Side-chain swaps in an antibody Fv against a Helicobacter DUF2443 protein

The target is a DUF2443 domain-containing protein from Helicobacter: MLQRIDQMTQEMENAKLELQIALNLVGLSMQEYIMIKRGAQDLPESVSLWALEEVNQRAEQLKHHLDRLNRLKKELFVF

The starting Fv, numbered sequentially along each chain, is: VH: QITLKESGPTLVKPTQTLTLTCTFSGFSLSKHGRYGSWIRQPPGKALEWLALIENKGRQYNNPSLKSRLTVTKDTSKNQVVLTMTNMDPVDTATYYCARINVTFTFDYWGQGTLVTVSS VL: DIQMTQSPSSLSTSVGDRVTITCRASQGYSSDLAWYQQKPGKAPKLLIYETSTLASGVASRFSGSGSGTDFTFTISSLQPEDVATYFCQQGGSPPVTFGQGTKLEIK

The two are predicted to dock like this:
Amino acid sequence: MLQRIDQMTQEMENAKLELQIALNLVGLSMQEYIMIKRGAQDLPESVSLWALEEVNQRAEQLKHHLDRLNRLKKELFVF
Amino acid sequence: QITLKESGPTLVKPTQTLTLTCTFSGFSLSKHGRYGSWIRQPPGKALEWLALIENKGRQYNNPSLKSRLTVTKDTSKNQVVLTMTNMDPVDTATYYCARINVTFTFDYWGQGTLVTVSS
Amino acid sequence: DIQMTQSPSSLSTSVGDRVTITCRASQGYSSDLAWYQQKPGKAPKLLIYETSTLASGVASRFSGSGSGTDFTFTISSLQPEDVATYFCQQGGSPPVTFGQGTKLEIK
Repeated sequence: MLQRIDQMTQEMENAKLELQIALNLVGLSMQEYIMIKRGAQDLPESVSLWALEEVNQRAEQLKHHLDRLNRLKKELFVF
Repeated sequence: QITLKESGPTLVKPTQTLTLTCTFSGFSLSKHGRYGSWIRQPPGKALEWLALIENKGRQYNNPSLKSRLTVTKDTSKNQVVLTMTNMDPVDTATYYCARINVTFTFDYWGQGTLVTVSS
Repeated sequence: DIQMTQSPSSLSTSVGDRVTITCRASQGYSSDLAWYQQKPGKAPKLLIYETSTLASGVASRFSGSGSGTDFTFTISSLQPEDVATYFCQQGGSPPVTFGQGTKLEIK
């Protein structure tokens, strides 16, 4: 059971790294991306809308792994 | 309350140019990360995305319609305008404006306007 | 272009039944999948975005899941007001494309 948590944690950390790499390629920080997604900040003039495709994909993948890990932790502590 | 409303002609002859205007209420087009977009739906058929215009005025058009489409916006009037050239009877559809975000979700739609193209 | 194919194209079922509609992308991984409800003579209404996130004010009986090319929309217990056509939509790969729709009726 602890090995499953460690494995899912590593998968989540890998997904987080993939998101950071995608952000670097378009020239955005994580904070800038969050603000843009919330509608609190504009896309930089140098970034086209579909340049976000890979970033959006990696963000969705990270969310998937976070949800899996949280679900496993909840199962371990139901009791 | 956010609302969008399409306005323009409902009857157009073949070869004519269609101009439709979408007016936003309760939301300013000068705000960030939310853009005007146009979608159409022929009677009984699937929705077809036409175009969008982002904050800086850059337009993105469906390549299937090539250079027939122009989208502009007027932030002082809170409007997005679609121009579509060389109309044909196959272009008969309900035309919707909608608001799109950076994750490509259309969260608010106008009521739509039926545009009929016939002799 | 990514084609989105829905199944079934129409469905007739009873109030209280579980409804499942699927959407398949023709290629590649699709991100930011959305589901819409459209009633006759009306504009589409957003139900679900980012594959599984319920839009504000949408009843909890609606849900979405999926990954890769295969996505599922579920109504846990069909209500009379759910009679409509349902569409999936992708936008992560340009151009934005919609599924052909699933018409849902009550027996």

All structures and binding outcomes here are predictions from modelled interfaces, not measurements.

The first round puts methionine in place of H:Leu52 and leucine in place of H:Tyr60 (H: and L: mark the heavy and light chains; target residues have no prefix). Both original residues rest against Leu49 and Trp50, and the tyrosine hydrogen-bonds to the Leu49 backbone. Predicted affinity falls sharply. No reliable pose emerges, but losing the tyrosine's ring and hydroxyl may contribute.

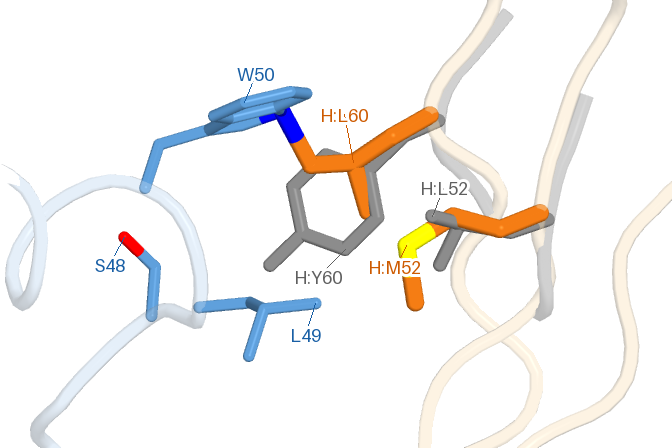
Leucine at H:60 and methionine at H:52 appear with Ser48, Leu49 and Trp50, with old side chains gray, new ones orange and target residues blue. Throughout, dashed lines are the polar contacts of just the one model drawn; only those that persist from model to model count as bonds in the text.

Round two tries tryptophan in place of H:Leu52, beside Leu49 and Trp50, and glycine in place of H:Lys56, which contacts Glu45. The pair is predicted to weaken binding. The geometry is uncertain, so crowding by the bulky indole is only a possibility.

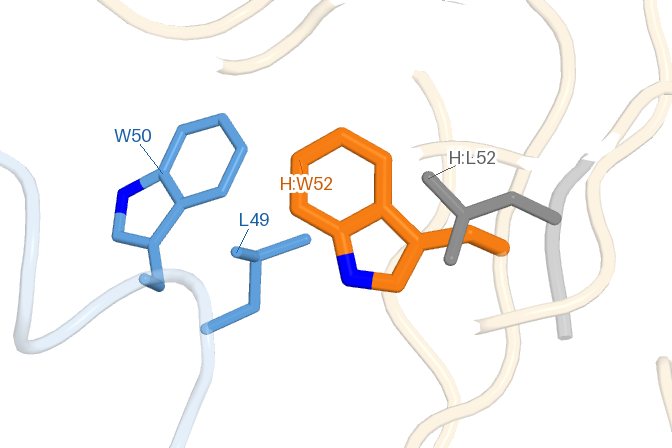
Tryptophan replaces H:Leu52 near Leu49 and Trp50.

Round three puts asparagine in place of H:Lys56, the neighbor of Glu45. Predicted affinity rises, and this variant becomes the parent sequence. Asparagine only grazes Glu45, but the first heavy-chain loop changes partners. H:His32 trades its contacts with Ala40, Gln41 and Asp42 for a hydrogen bond to the Gly39 backbone, H:Gly33 bonds backbone to backbone with Gln41, and H:Tyr35 bonds to Asp42. The benefit may therefore be indirect.

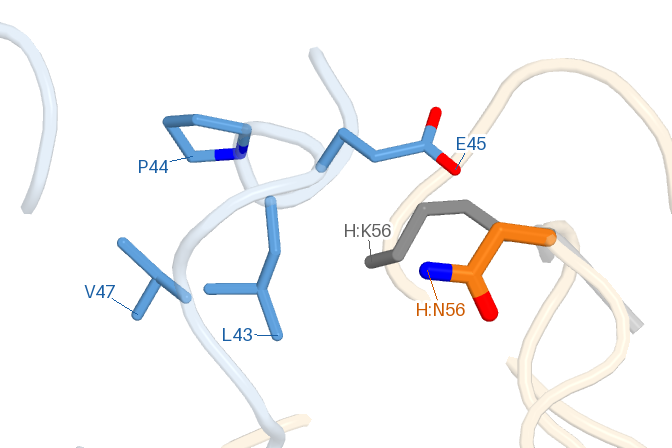
Asparagine replaces H:Lys56, shown with Leu43, Pro44, Glu45 and Val47.

In round four, serine goes in place of both H:Thr103, which leans on Lys37, and L:Tyr29, which brushes Gln57. Together the swaps are expected to hurt. H:Ser103 hydrogen-bonds to Lys37, while L:Ser29 makes no lasting contact. The new bond may not repay the packing lost with smaller side chains.

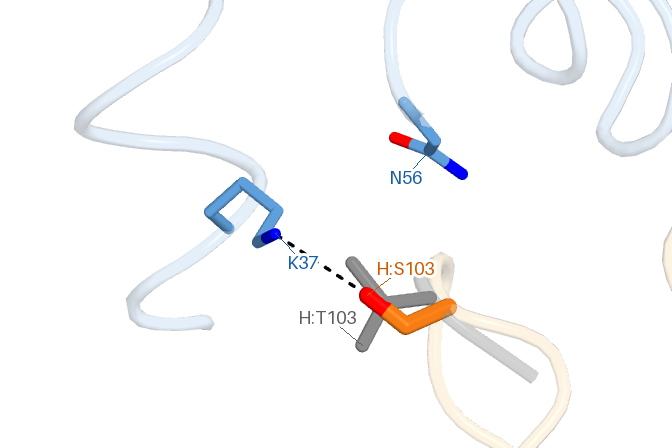
Serine replaces H:Thr103 near Lys37 and Asn56.

Round five puts isoleucine in place of L:Tyr29, at the edge of Gln57, and glutamate in place of L:Pro94, against Trp50. The combination is predicted to destabilize the complex. Glutamate keeps the Trp50 contact, but isoleucine finds no steady partner. Glu60 loses its hydrogen bond from L:Thr51 and now lies near L:Glu50 rather than the similarly charged L:Asp32, a shift that may explain the cost.

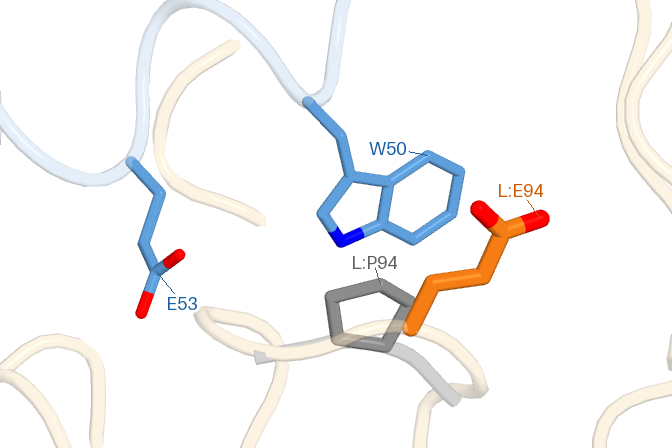
Glutamate replaces L:Pro94 near Trp50 and Glu53.

Round six tests tyrosine in place of H:Gly33, whose backbone bonds to Gln41, and alanine in place of H:Tyr35, which bonds to Asp42 and covers Leu49. Predicted binding is much weaker, with no dependable pose. Alanine can do neither of the tyrosine's jobs, and a ring at H:33 may distort the loop.

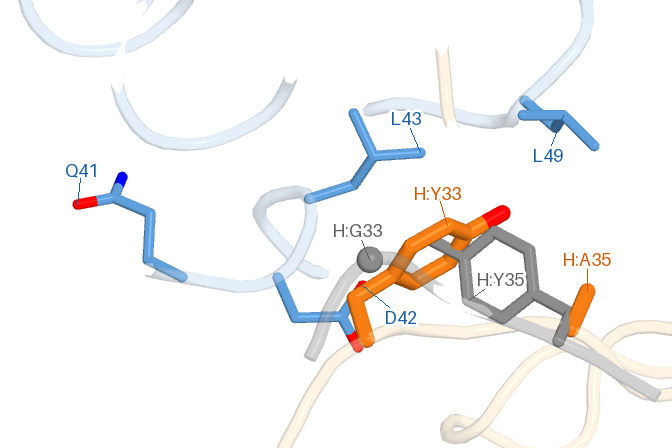
Tyrosine at H:33 and alanine at H:35 are overlaid on the parent's pose with Gln41, Asp42, Leu43 and Leu49.

Round seven brings isoleucine in place of H:Tyr60, against Trp50, and tyrosine in place of H:Asn101, which just reaches Leu49. Predicted affinity drops steeply. The complex cannot be placed with confidence, so contacts do not explain the loss.

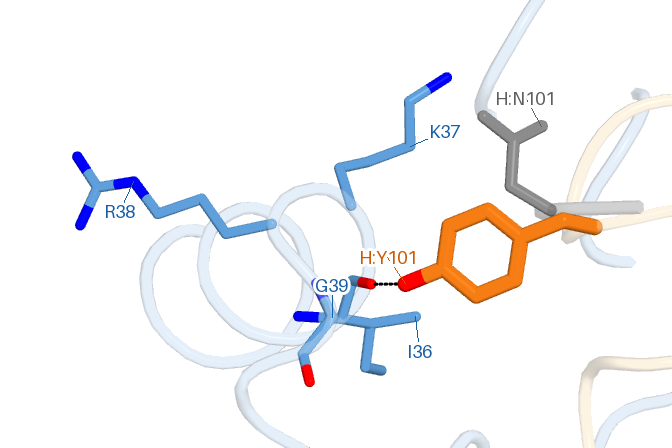
Tyrosine replaces H:Asn101, shown with Ile36, Lys37, Arg38 and Gly39.

Round eight puts phenylalanine in place of H:Val102, which nestles among Ile36, Lys37, Leu43, Leu49 and Leu52 while its backbone bonds to Asn56. This single swap is predicted to destabilize the complex severely. No trustworthy pose results, but a largely hydrophobic pocket that fits valine probably lacks room for a ring.

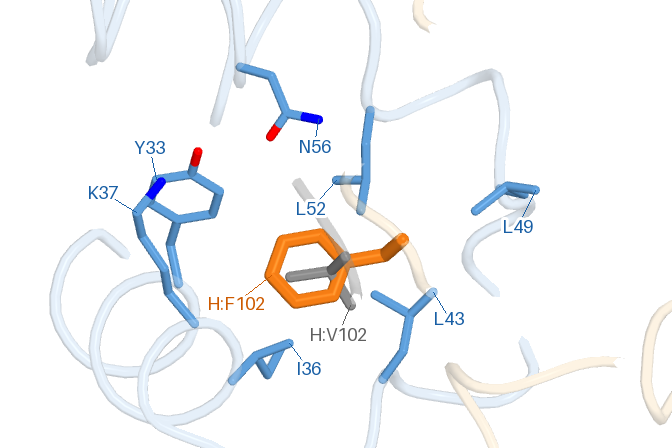
Phenylalanine replaces H:Val102 among Tyr33, Ile36, Lys37, Leu43, Leu49, Leu52 and Asn56.

Round nine tries alanine in place of L:Gly92, which skims Trp50 and Glu53. Predicted affinity is essentially unchanged, and the parent sequence stays. Alanine touches both just as lightly, so its methyl group apparently adds little.

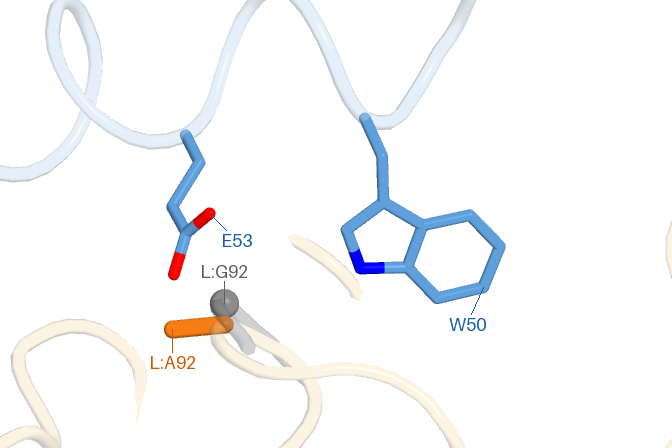
Alanine replaces L:Gly92 near Trp50 and Glu53.

Round ten puts aspartate in place of H:Arg34, which hydrogen-bonds to the backbone of Lys37 and Arg38. The swap is expected to hurt badly. Aspartate holds no steady contact, and the loop's bonds to Gly39, Gln41 and Asp42 vanish. Arginine probably suits the carbonyls exposed at this helix end, which a short, negative side chain cannot satisfy.

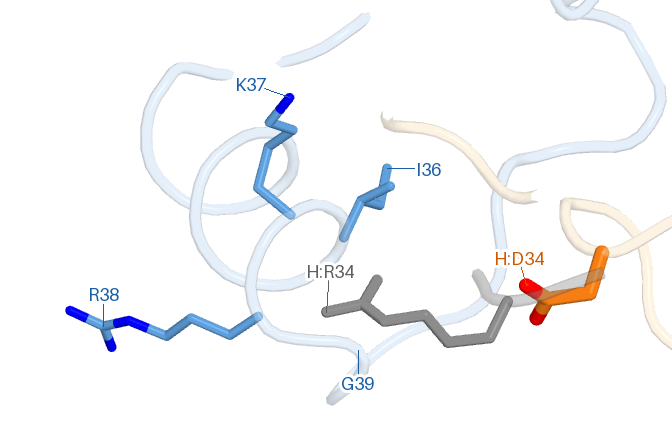
Aspartate replaces H:Arg34, shown with Ile36, Lys37, Arg38 and Gly39.

In round eleven, serine goes in place of both H:Tyr35, the partner of Asp42 and Leu49, and H:Tyr60, beside Trp50. A large fall in predicted affinity follows. H:Ser60 still touches Trp50 and even hydrogen-bonds to it, but H:Ser35 disengages and its loop loses several bonds to the target backbone. Small hydroxyl side chains seem a poor substitute for this pair of rings.

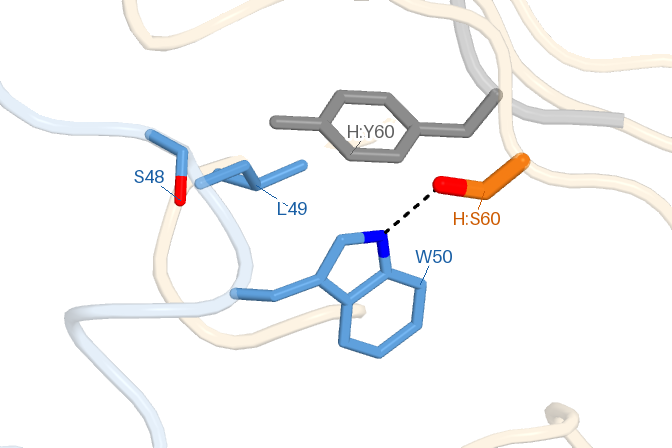
Serine replaces H:Tyr60 near Ser48, Leu49 and Trp50.

Round twelve puts glutamate in place of L:Pro94 and isoleucine in place of L:Val96, both of which contact Trp50. The pair is predicted to strengthen binding and joins the parent sequence. Both new residues stay against Trp50, H:Tyr60 regains its packing with Leu49, and H:Arg58 and L:Tyr29 bond to the backbones of Val47 and Glu53, respectively. The larger isoleucine may fit the indole more snugly, but neither swap is tested alone.

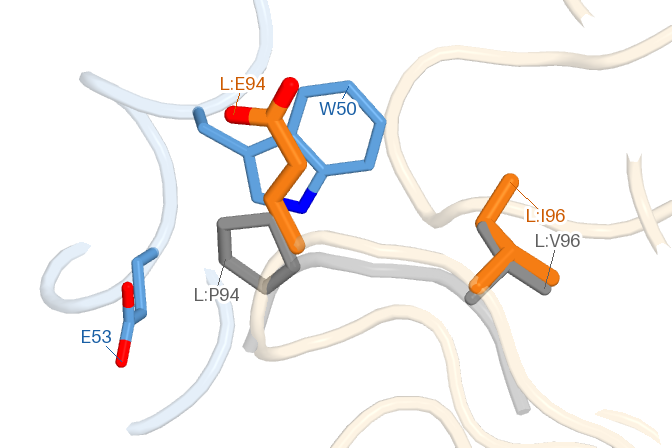
Glutamate at L:94 and isoleucine at L:96 appear with Trp50 and Glu53.

Round thirteen tests valine in place of L:Gly92, still in light contact with Trp50 and Glu53. Predicted affinity falls. Valine presses against Glu53, while L:Tyr29 loses both its packing and its hydrogen bond there. Since alanine is tolerated in the earlier parent, the branched bulk may be what dislodges the tyrosine.

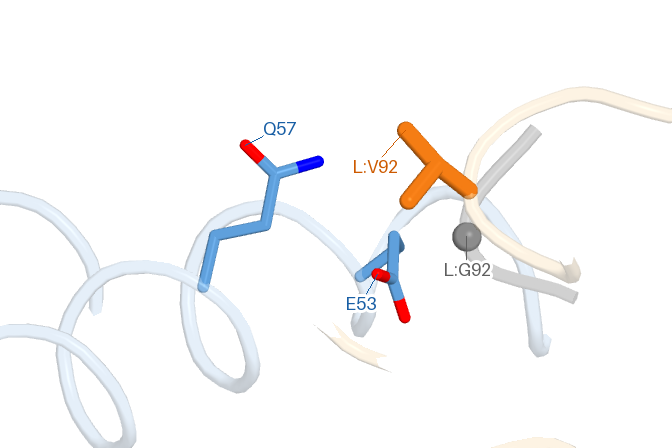
Valine replaces L:Gly92 near Glu53 and Gln57.

Round fourteen puts glutamate in place of H:Thr103, which lies against Lys37. This is predicted to weaken binding greatly. A salt bridge to Lys37 forms, but H:Arg34 loses its bonds to the Ile36 and Lys37 backbone, and H:Tyr35 releases Asp42. The charge pair seems to come at the expense of a more valuable network.

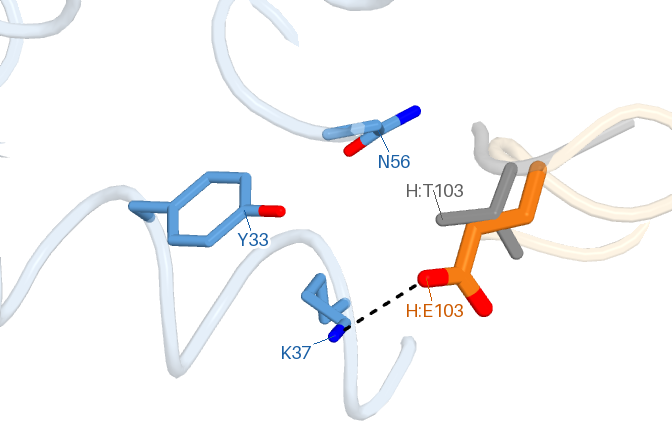
Glutamate replaces H:Thr103 near Tyr33, Lys37 and Asn56.

Round fifteen tries lysine in place of L:Asp32, which touches and hydrogen-bonds to Asn56, and whose backbone bonds to Glu60 despite their like charges. The swap is predicted to destabilize the complex strongly. Lysine forms a salt bridge with Glu60 but abandons Asn56, and the same H:Arg34 and H:Tyr35 bonds disappear. Accommodating the longer side chain may shift the whole Fv.

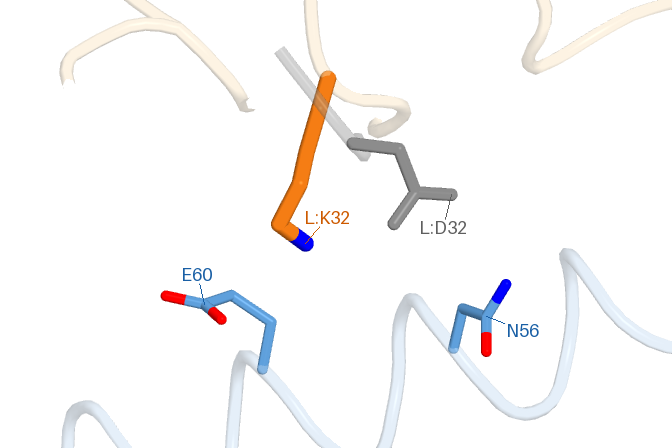
Lysine replaces L:Asp32 near Asn56 and Glu60.

The best design carries H:Asn56, L:Glu94 and L:Ile96, and its predicted binding is far stronger than at the start: VH: QITLKESGPTLVKPTQTLTLTCTFSGFSLSKHGRYGSWIRQPPGKALEWLALIENNGRQYNNPSLKSRLTVTKDTSKNQVVLTMTNMDPVDTATYYCARINVTFTFDYWGQGTLVTVSS VL: DIQMTQSPSSLSTSVGDRVTITCRASQGYSSDLAWYQQKPGKAPKLLIYETSTLASGVASRFSGSGSGTDFTFTISSLQPEDVATYFCQQGGSEPITFGQGTKLEIK

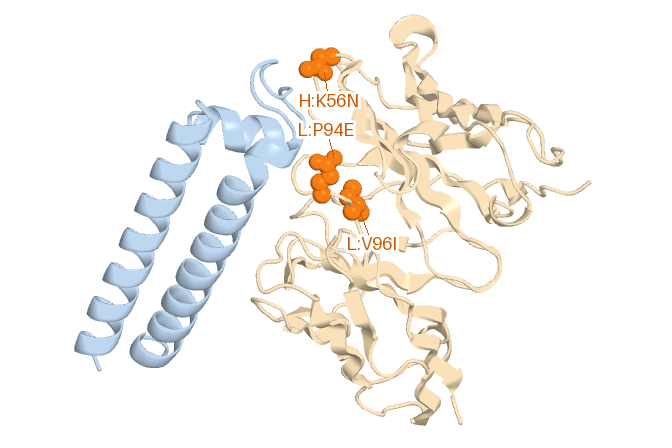
The final complex shows the target in pale blue and the binder in pale orange, with the changed side chains as orange spheres.

The predictions favor a hydrophobic and aromatic wall around Leu49 and Trp50, built from H:Tyr35, H:Trp49, H:Leu52, H:Tyr60, H:Phe104 and L:Ile96, with L:Glu94 alongside and a compact valine at H:102. They also favor well-placed hydrogen bonds from H:Arg34 to the backbone around Lys37, from H:Tyr35 to Asp42, and between L:Asp32 and the target's Asn56. Asparagine is preferred to lysine at H:56, and glycine or alanine suits L:92.

They disfavor added bulk at H:102, branching at L:92, and every tested combination that removes H:Tyr35 or H:Tyr60. New salt bridges from H:103 to Lys37 or from L:32 to Glu60 are also expected to hurt, probably because they disrupt hydrogen bonds already in place.